# Mutating a nanobody against a Fic family protein

The target, a Fic family protein: MIIPSEEEIIFINKKLGYNTINIGNIEFLTSKLRSMRLGEDEKRNIAKVAGNLWFSLVSLHPFSDGNKRTATEVVRYFLELNNYRLEMPSNGIIYISLKIANGDITLNNLIDIIHSKLVKVK

The starting nanobody binder, numbered sequentially like the target: QVQLVESGGGLVQAEGSLRLSCLVSGDSFDFLLRGWYRQAPGKQREFVARITLSGIINYADSVRGRFTISKDNSKKTLYLQMGSLQPEDTAVYYCRLLYLREYWGQGTQVTVSS

Co-folded model of the target and the binder:
């Protein structure tokens, strides 16, 4: 499993026209992801990491602006690196990001939703 | 505007070598992914090799140990050194870049004769 680097997460945010305000939160997140205990199920493991990326980038506000948009682009990049894509329409992605920001979804529910929408890419 | 031009394809005998090049036009060579894909007749396009922005390199299992991906930032060029070529490596090889959207070259034909 390939995890996006801090540099790559910051690169995505900058290319979207935004700025980083807390590099420490990004470094903490990537360190946490690299140390996660994962099971035998690759698809479930991908969903766990994607969920943690999405949830944390929205909740921790590491960027001055565009945290929701940056989070979704980082998740898409992570899935690309690991030969997956998320089969979800844009309005569904926006809705989920708003639920994370409002505290209306748990991390475990987010992981389950992602898992149900993951498609392996050859 | 980004454009990709592949070169270096051709006809080669089995066990031979080729070096593919992908020249990137534009102001930058900083991409999230720089990579090679291939498509054999009647098959779907498949991943061959890539280099991430942070320098992580990945290969498809079918080419690991035989192919080497590299780059030259000053020349804005991505390379694929292909060794120990087999007839199964016959395909059109495509350069791919990922920024926030993907960019593809037109492809270069590699034909490996037995």
């Amino acid at each position: 499993m390939i995890i996006p680097s801090e540099e790559e997460i910051i690169f995505i945010n900058k290319k979207l026209g935004y700025n980083t305000i807390n590099i420490g939160n990004i470094e903490f997140l990537t360190s946490k992801l690299r140390s996660m205990r994962l099971g035998e199920d690759e698809k479930r493991n991908i969903a766990k990491v994607a969920g943690n990326l999405w949830f944390s980038l929205v909740s921790l506000h590491p960027f001055s602006d565009g945290n929701k948009r940056t989070a979704t682009e980082v998740v898409r990049y992570f899935l690309e690196l690991n030969n997956y894509r998320l089969e979800m329409p844009s309005n569904g992605i926006i809705y989920i990001s708003l639920k994370i920001a409002n505290g209306d979804i748990t991390l475990n529910n987010l992981i389950d939703i992602i898992h149900s929408k993951l498609v392996k890419v050859k | 505007q980004v454009q990709l031009v592949e070169s270096g394809g051709g006809l080669v005998q089995a066990e031979g070598s080729l070096r593919l090049s992908c020249l990137v036009s534009g102001d930058s060579f900083d991409f999230l992914l720089r990579g090679w894909y291939r498509q054999a007749p009647g098959k779907q396009r498949e991943f061959v090799a890539r280099i991430t922005l942070s320098g992580i390199i990945n290969y498809a299992d079918s080419v690991r140990g035989r192919f080497t991906i590299s780059k030259d930032n000053s020349k804005k060029t991505l390379y694929l050194q292909m060794g120990s070529l087999q007839p199964e490596d016959t395909a059109v090889y495509y350069c791919r870049l990922l920024y926030l959207r993907e960019y593809w070259g037109q492809g270069t034909q590699v034909t490996v004769s037995s």

Every structure and binding effect here is computed, and none is measured.

1. Problem: What is the binding verdict on mutating the binder's asparagine 58 to serine, in CDR2? Solution: Favorable, with stronger predicted binding. Both side chains only graze target Ile2, so the contacts do not explain the gain. Ser58 joins the parent sequence, on which each new step builds.

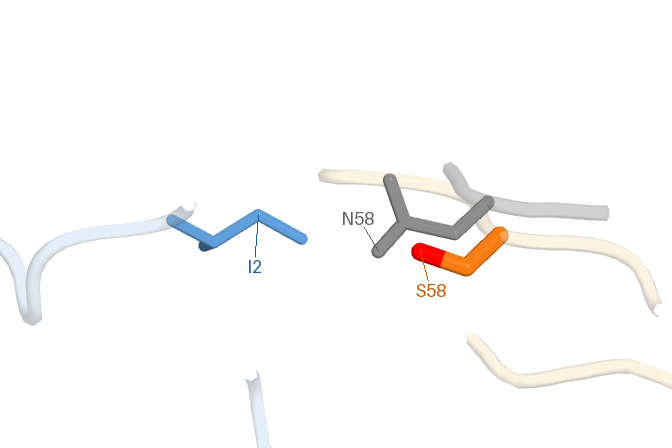
Asparagine 58 to serine beside target Ile2, with the old side chain gray, the new one orange and target residues blue. Dashes in these pictures mark polar contacts in a single prediction; the text follows the consensus of the predictions, so the two can differ.

2. Problem: Would leucine 32 to isoleucine in CDR1, with threonine 52 to lysine and serine 54 to tyrosine in CDR2, hurt the binder's grip? Solution: Yes, predicted binding weakens greatly. In the parent sequence, Leu32 nestles among target Glu8, Phe11, Ile12 and Tyr77, Thr52 skims the surface, and Ser54 hydrogen-bonds to target Glu8. The variant cannot be placed reliably. Crowding is plausible, but no single mutation can be blamed.

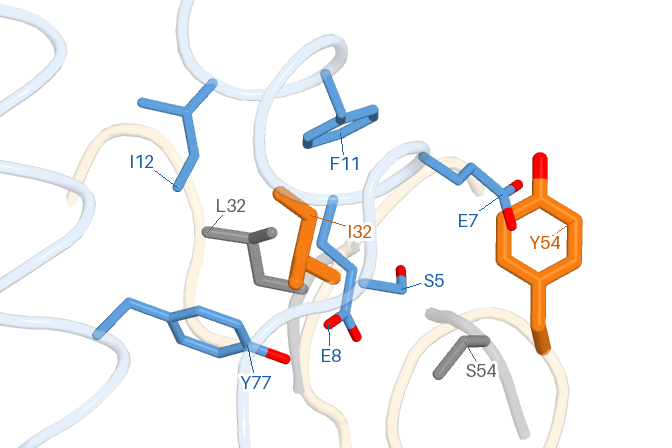
Leucine 32 to isoleucine and serine 54 to tyrosine, overlaid on the parent's pose near target Glu8, Phe11 and Tyr77.

3. Problem: Would ordering leucine 98 to phenylalanine, in CDR3, give us a better binder? Solution: No, a worse one is predicted. The ring rests against target Tyr77 as leucine does, and binder Leu100 adds contact with target Glu73, so the contacts leave the loss unexplained.

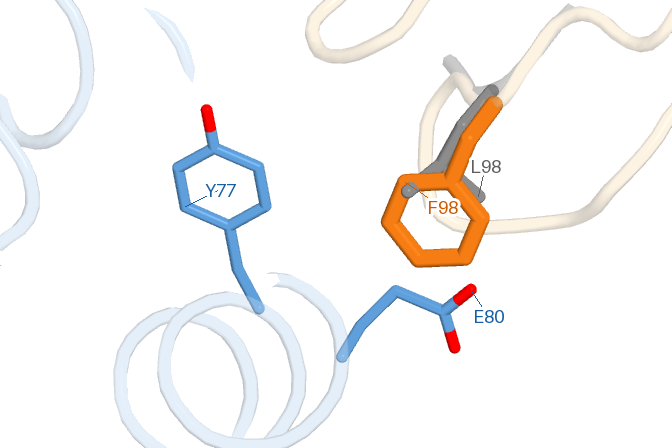
Leucine 98 to phenylalanine beside target Tyr77 and Glu80.

4. Problem: Do leucine 32 to valine, leucine 53 to asparagine and tyrosine 99 to tryptophan, one in each CDR, make the association less stable? Solution: Yes, much less stable in the prediction, with no dependable pose. In the parent sequence, Leu53 lies against target Glu7, Glu8 and Phe11, while Tyr99 touches target Phe11 and hydrogen-bonds to target Lys15. All three mutations alter the cover over that phenylalanine, perhaps disrupting a shared hydrophobic patch.

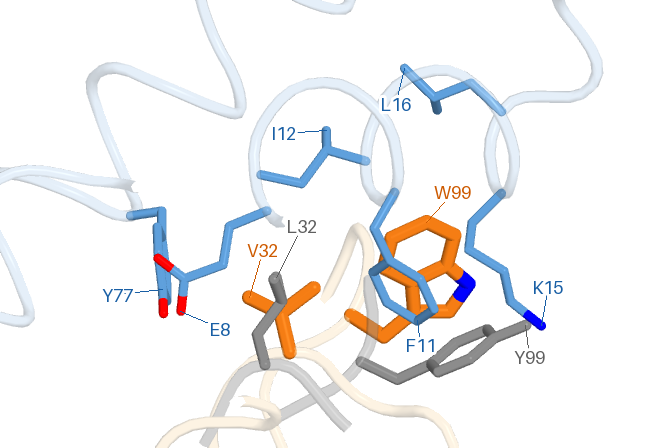
Leucine 32 to valine and tyrosine 99 to tryptophan near target Phe11, Lys15 and Tyr77.

5. Problem: In which direction does leucine 32 to tyrosine push binding? Solution: Sharply downward, by prediction. No credible pose remains to support leucine's packing or its backbone hydrogen bond to target Tyr77. This site between helical residues probably fits leucine too closely to accept a long aromatic side chain.

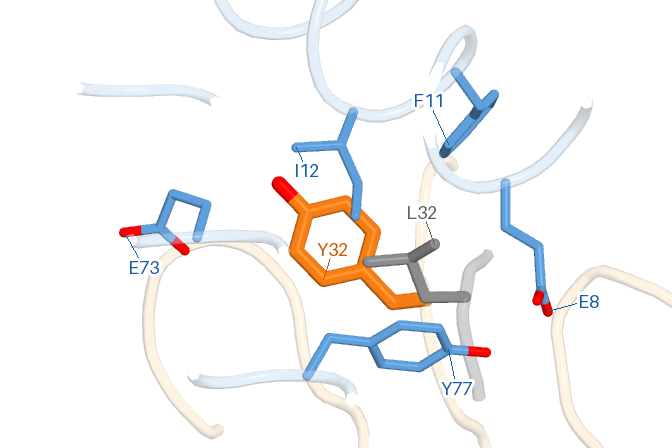
Leucine 32 to tyrosine among target Glu8, Phe11, Ile12 and Tyr77.

6. Problem: Gain, loss or no change from leucine 33 to valine, in CDR1? Solution: A large predicted loss. Leucine reaches target Tyr77 and Glu80, whereas valine keeps only Tyr77, and binder Arg50 stops packing against target Leu81. Valine is shorter and branches next to the backbone, a shape that may suit this spot poorly.

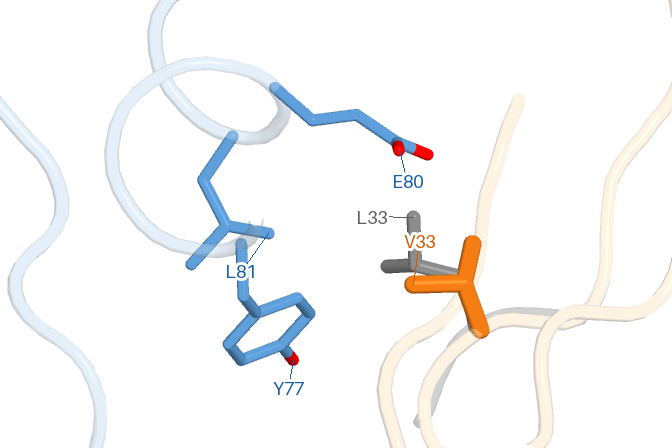
Leucine 33 to valine near target Tyr77, Glu80 and Leu81.

7. Problem: What is the verdict on serine 54 to glycine? Solution: Unfavorable, with weaker binding expected. Glycine has no hydroxyl, and the hydrogen bond to target Glu8 fades to a glancing contact. That bond seems useful, though added loop flexibility could also matter.

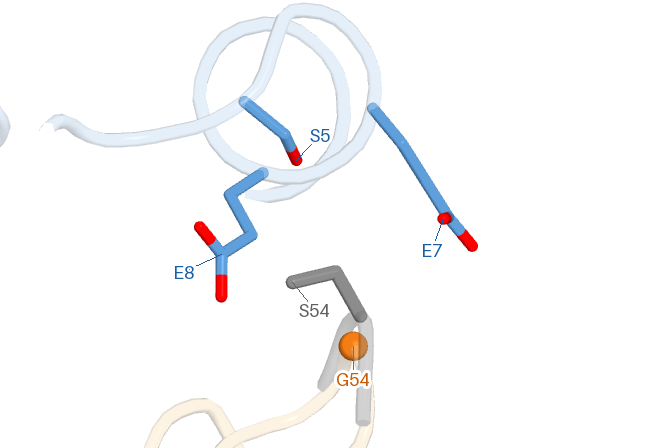
Serine 54 to glycine near target Ser5, Glu7 and Glu8.

8. Problem: Would phenylalanine 31 to lysine in CDR1, with leucine 33 to alanine and leucine 98 to phenylalanine, loosen the grip? Solution: Yes, modelled binding weakens. The binder shifts, with Lys31 pressing on target Phe11, which Phe31 only brushes. Ala33 loses target Glu80 but makes a backbone hydrogen bond to target Tyr77, and Phe98 touches both. Binder Leu32 loses its backbone bond, Leu53 and Leu100 lose some packing, and Arg101 nears target Arg76. Lost packing and like-charge repulsion may outweigh the additions.

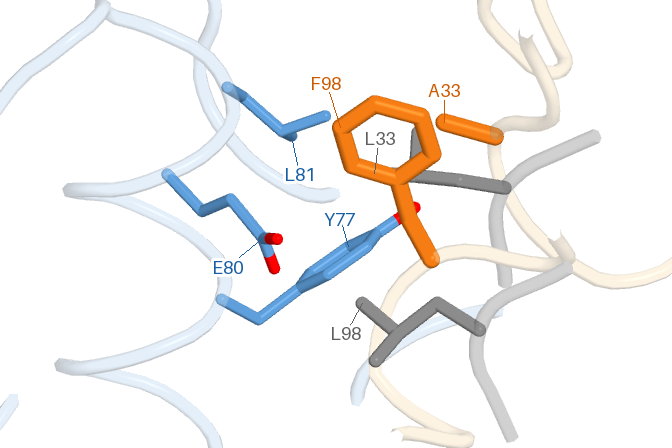
Leucine 33 to alanine and leucine 98 to phenylalanine near target Tyr77, Glu80 and Leu81.

9. Problem: Would ordering leucine 33 to arginine improve on the parent sequence? Solution: No, the predicted binder is far worse. Target Glu80 might offer a salt bridge, yet no trustworthy pose emerges. A long, charged side chain apparently cannot replace leucine's compact fit against target Tyr77 and Glu80.

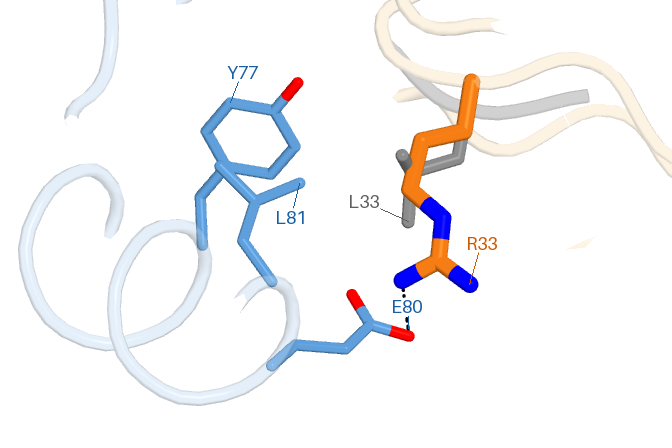
Leucine 33 to arginine near target Tyr77, Glu80 and Leu81.

10. Problem: Do threonine 52 to lysine and leucine 100 to lysine destabilize the association? Solution: Yes, computed stability falls steeply, and the binder's placement becomes uncertain. Leu100, in CDR3, normally leans on target Lys15 and Leu16, where another positive charge could be repelled. Lysine might also be too long where Thr52 skims target Glu8, Tyr77 and Leu81. We cannot separate the two effects.

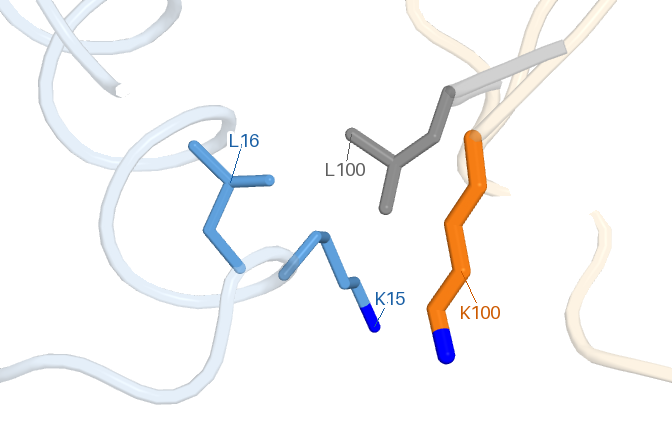
Leucine 100 to lysine, overlaid on the parent's pose beside target Lys15 and Leu16.

11. Problem: Which way do leucine 33 to alanine, serine 54 to threonine and tyrosine 99 to phenylalanine push binding? Solution: Downward, in the model. Ala33 hardly reaches target Tyr77, Thr54 touches target Glu8 without serine's hydrogen bond, and Phe99 keeps only its packing against target Lys15. Binder Arg50 gains a bond to the backbone of target Glu80, apparently too little compensation.

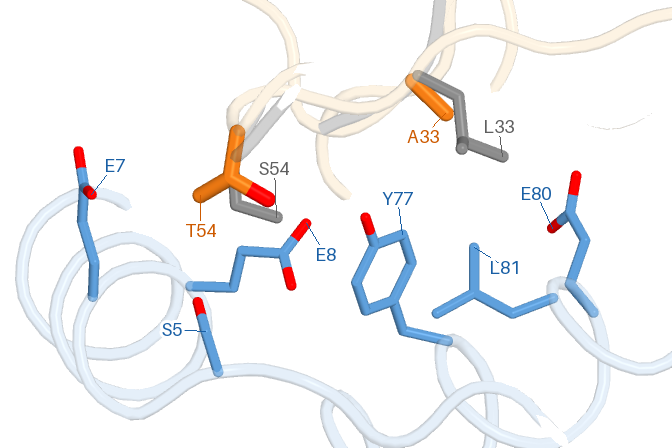
Serine 54 to threonine and leucine 33 to alanine near target Glu8, Tyr77 and Glu80.

12. Problem: Gain, loss or no change from leucine 32 to threonine? Solution: A large computed loss, with no convincing pose. Small, polar threonine probably cannot fill leucine's place among target Phe11, Ile12 and Tyr77. Since the larger tyrosine also fails, shape seems to matter alongside hydrophobicity. The parent sequence is still that of step 1.

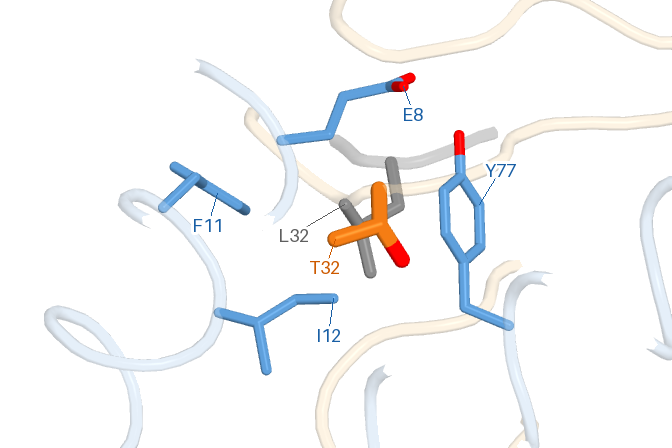
Leucine 32 to threonine among target Glu8, Phe11, Ile12 and Tyr77.

13. Problem: What is the verdict on isoleucine 56 to arginine in CDR2, with leucine 98 to phenylalanine and tyrosine 99 to aspartate? Solution: Favorable, with stronger predicted binding. Where Ile56 simply touches target Ile2, Arg56 forms a salt bridge with target Glu8 and hydrogen-bonds to the backbone of target Ile3. Asp99 replaces a hydrogen bond to target Lys15 with a salt bridge, and Phe98 spreads across target Arg76, Tyr77 and Glu80. Binder Asp99 and Leu100 gain backbone bonds to target Arg76, while Leu32 loses its own to target Tyr77. Matching charges plausibly helps, though no mutation is isolated. All three enter the parent sequence.

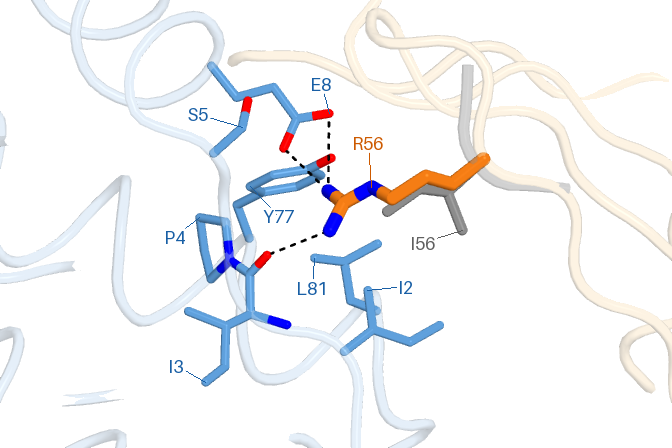
Isoleucine 56 to arginine near target Ile2, Ile3 and Glu8.

14. Problem: Would leucine 32 to tyrosine, arginine 50 to asparagine and aspartate 99 to glutamine hurt the grip? Solution: Yes, expected binding is far weaker, and no reliable pose is found. Arg50, in CDR2, hydrogen-bonds to target Asn83 and the backbones of target Glu80 and Leu81, probably beyond asparagine's reach. Neutral glutamine cannot keep the salt bridge to target Lys15. Step 5 suggests that Tyr32 alone could account for the damage.

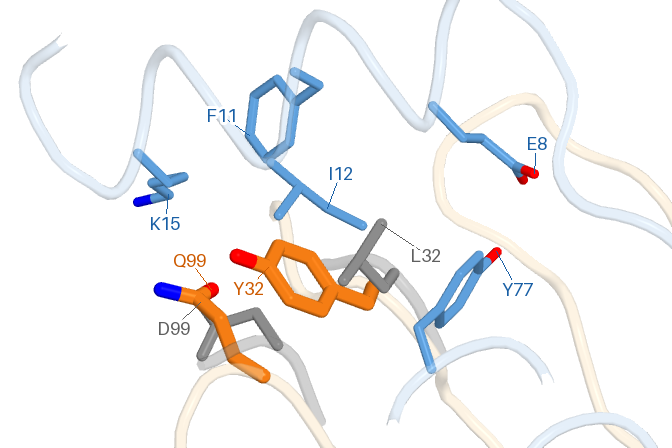
Leucine 32 to tyrosine and aspartate 99 to glutamine near target Phe11, Lys15 and Tyr77.

15. Problem: Would ordering phenylalanine 98 to tyrosine with glutamate 102 to aspartate, both in CDR3, give us a better binder? Solution: Yes, a better one is predicted. Tyr98 gives up phenylalanine's packing and merely brushes target Glu73, while neither residue at 102 holds a steady contact. Elsewhere, Leu32 regains its backbone bond to target Tyr77, Asp99 meets target Phe11 and Leu100 meets target Ile12, although bonds to target Arg76 and Asn83 disappear. The benefit may be indirect, through better seating of the loops. Both mutations are kept.

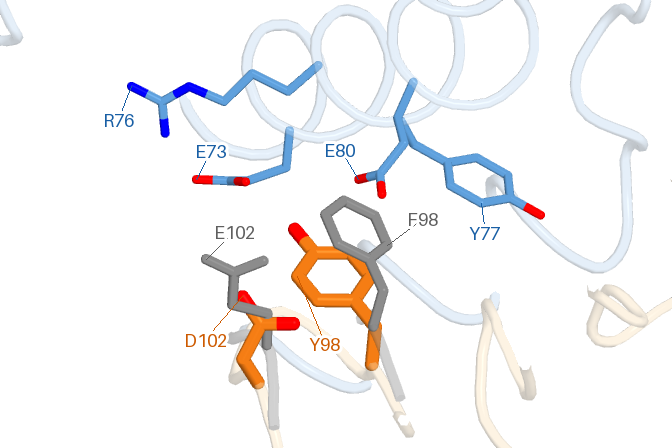
Phenylalanine 98 to tyrosine and glutamate 102 to aspartate, with target Glu73, Arg76, Tyr77 and Glu80.

16. Problem: Do arginine 56 to phenylalanine and aspartate 99 to isoleucine make the association less stable? Solution: Yes, modelled stability drops. Phe56 still touches target Ile2, and Ile99 still touches target Phe11 and Lys15, but both salt bridges and the bond to target Ile3 vanish. Binder Asp30 picks up target Phe11 as Leu100 releases target Ile12. Packing seems a poor substitute for the charge pairs, and the parent sequence stands.

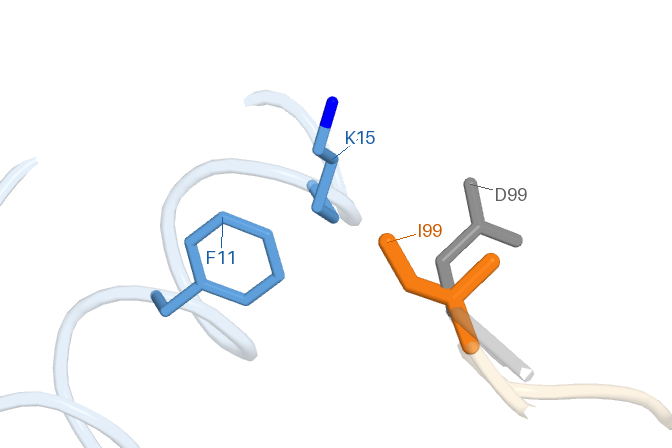
Aspartate 99 to isoleucine beside target Phe11 and Lys15.

The best design comes from step 15. It carries Arg56, Ser58, Tyr98, Asp99 and Asp102, has a confidently modelled interface, and is predicted to bind far better than the starting nanobody.

Its sequence: QVQLVESGGGLVQAEGSLRLSCLVSGDSFDFLLRGWYRQAPGKQREFVARITLSGRISYADSVRGRFTISKDNSKKTLYLQMGSLQPEDTAVYYCRLYDLRDYWGQGTQVTVSS

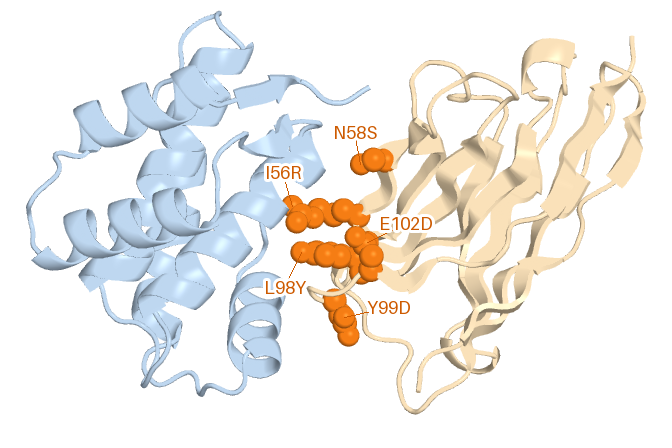
The final complex, with the target pale blue, the binder pale orange and side chains that differ from the start as orange spheres.

What, then, does this target want? The predictions favor a hydrophobic center, with binder Leu32 and Leu33 fitted to the helical surface around target Phe11, Ile12 and Tyr77. Binder Leu53 and Leu100 flank that center, though they are tested only in combinations.

Around it, they favor complementary polar groups: binder Arg56 and the hydroxyls of Thr52 and Ser54 toward target Glu8, Asp99 toward target Lys15, Arg50 toward the backbone of target Leu81, and the unmutated Arg96 toward target Glu80. Binder Ser58 and the pairing of Tyr98 with Asp102 are also favored, despite little direct contact. The predictions argue against replacing Leu32 or Leu33, removing the hydroxyl at binder position 54, introducing lysines at 52 and 100 together, or trading the charges at 56 and 99 for hydrophobic side chains.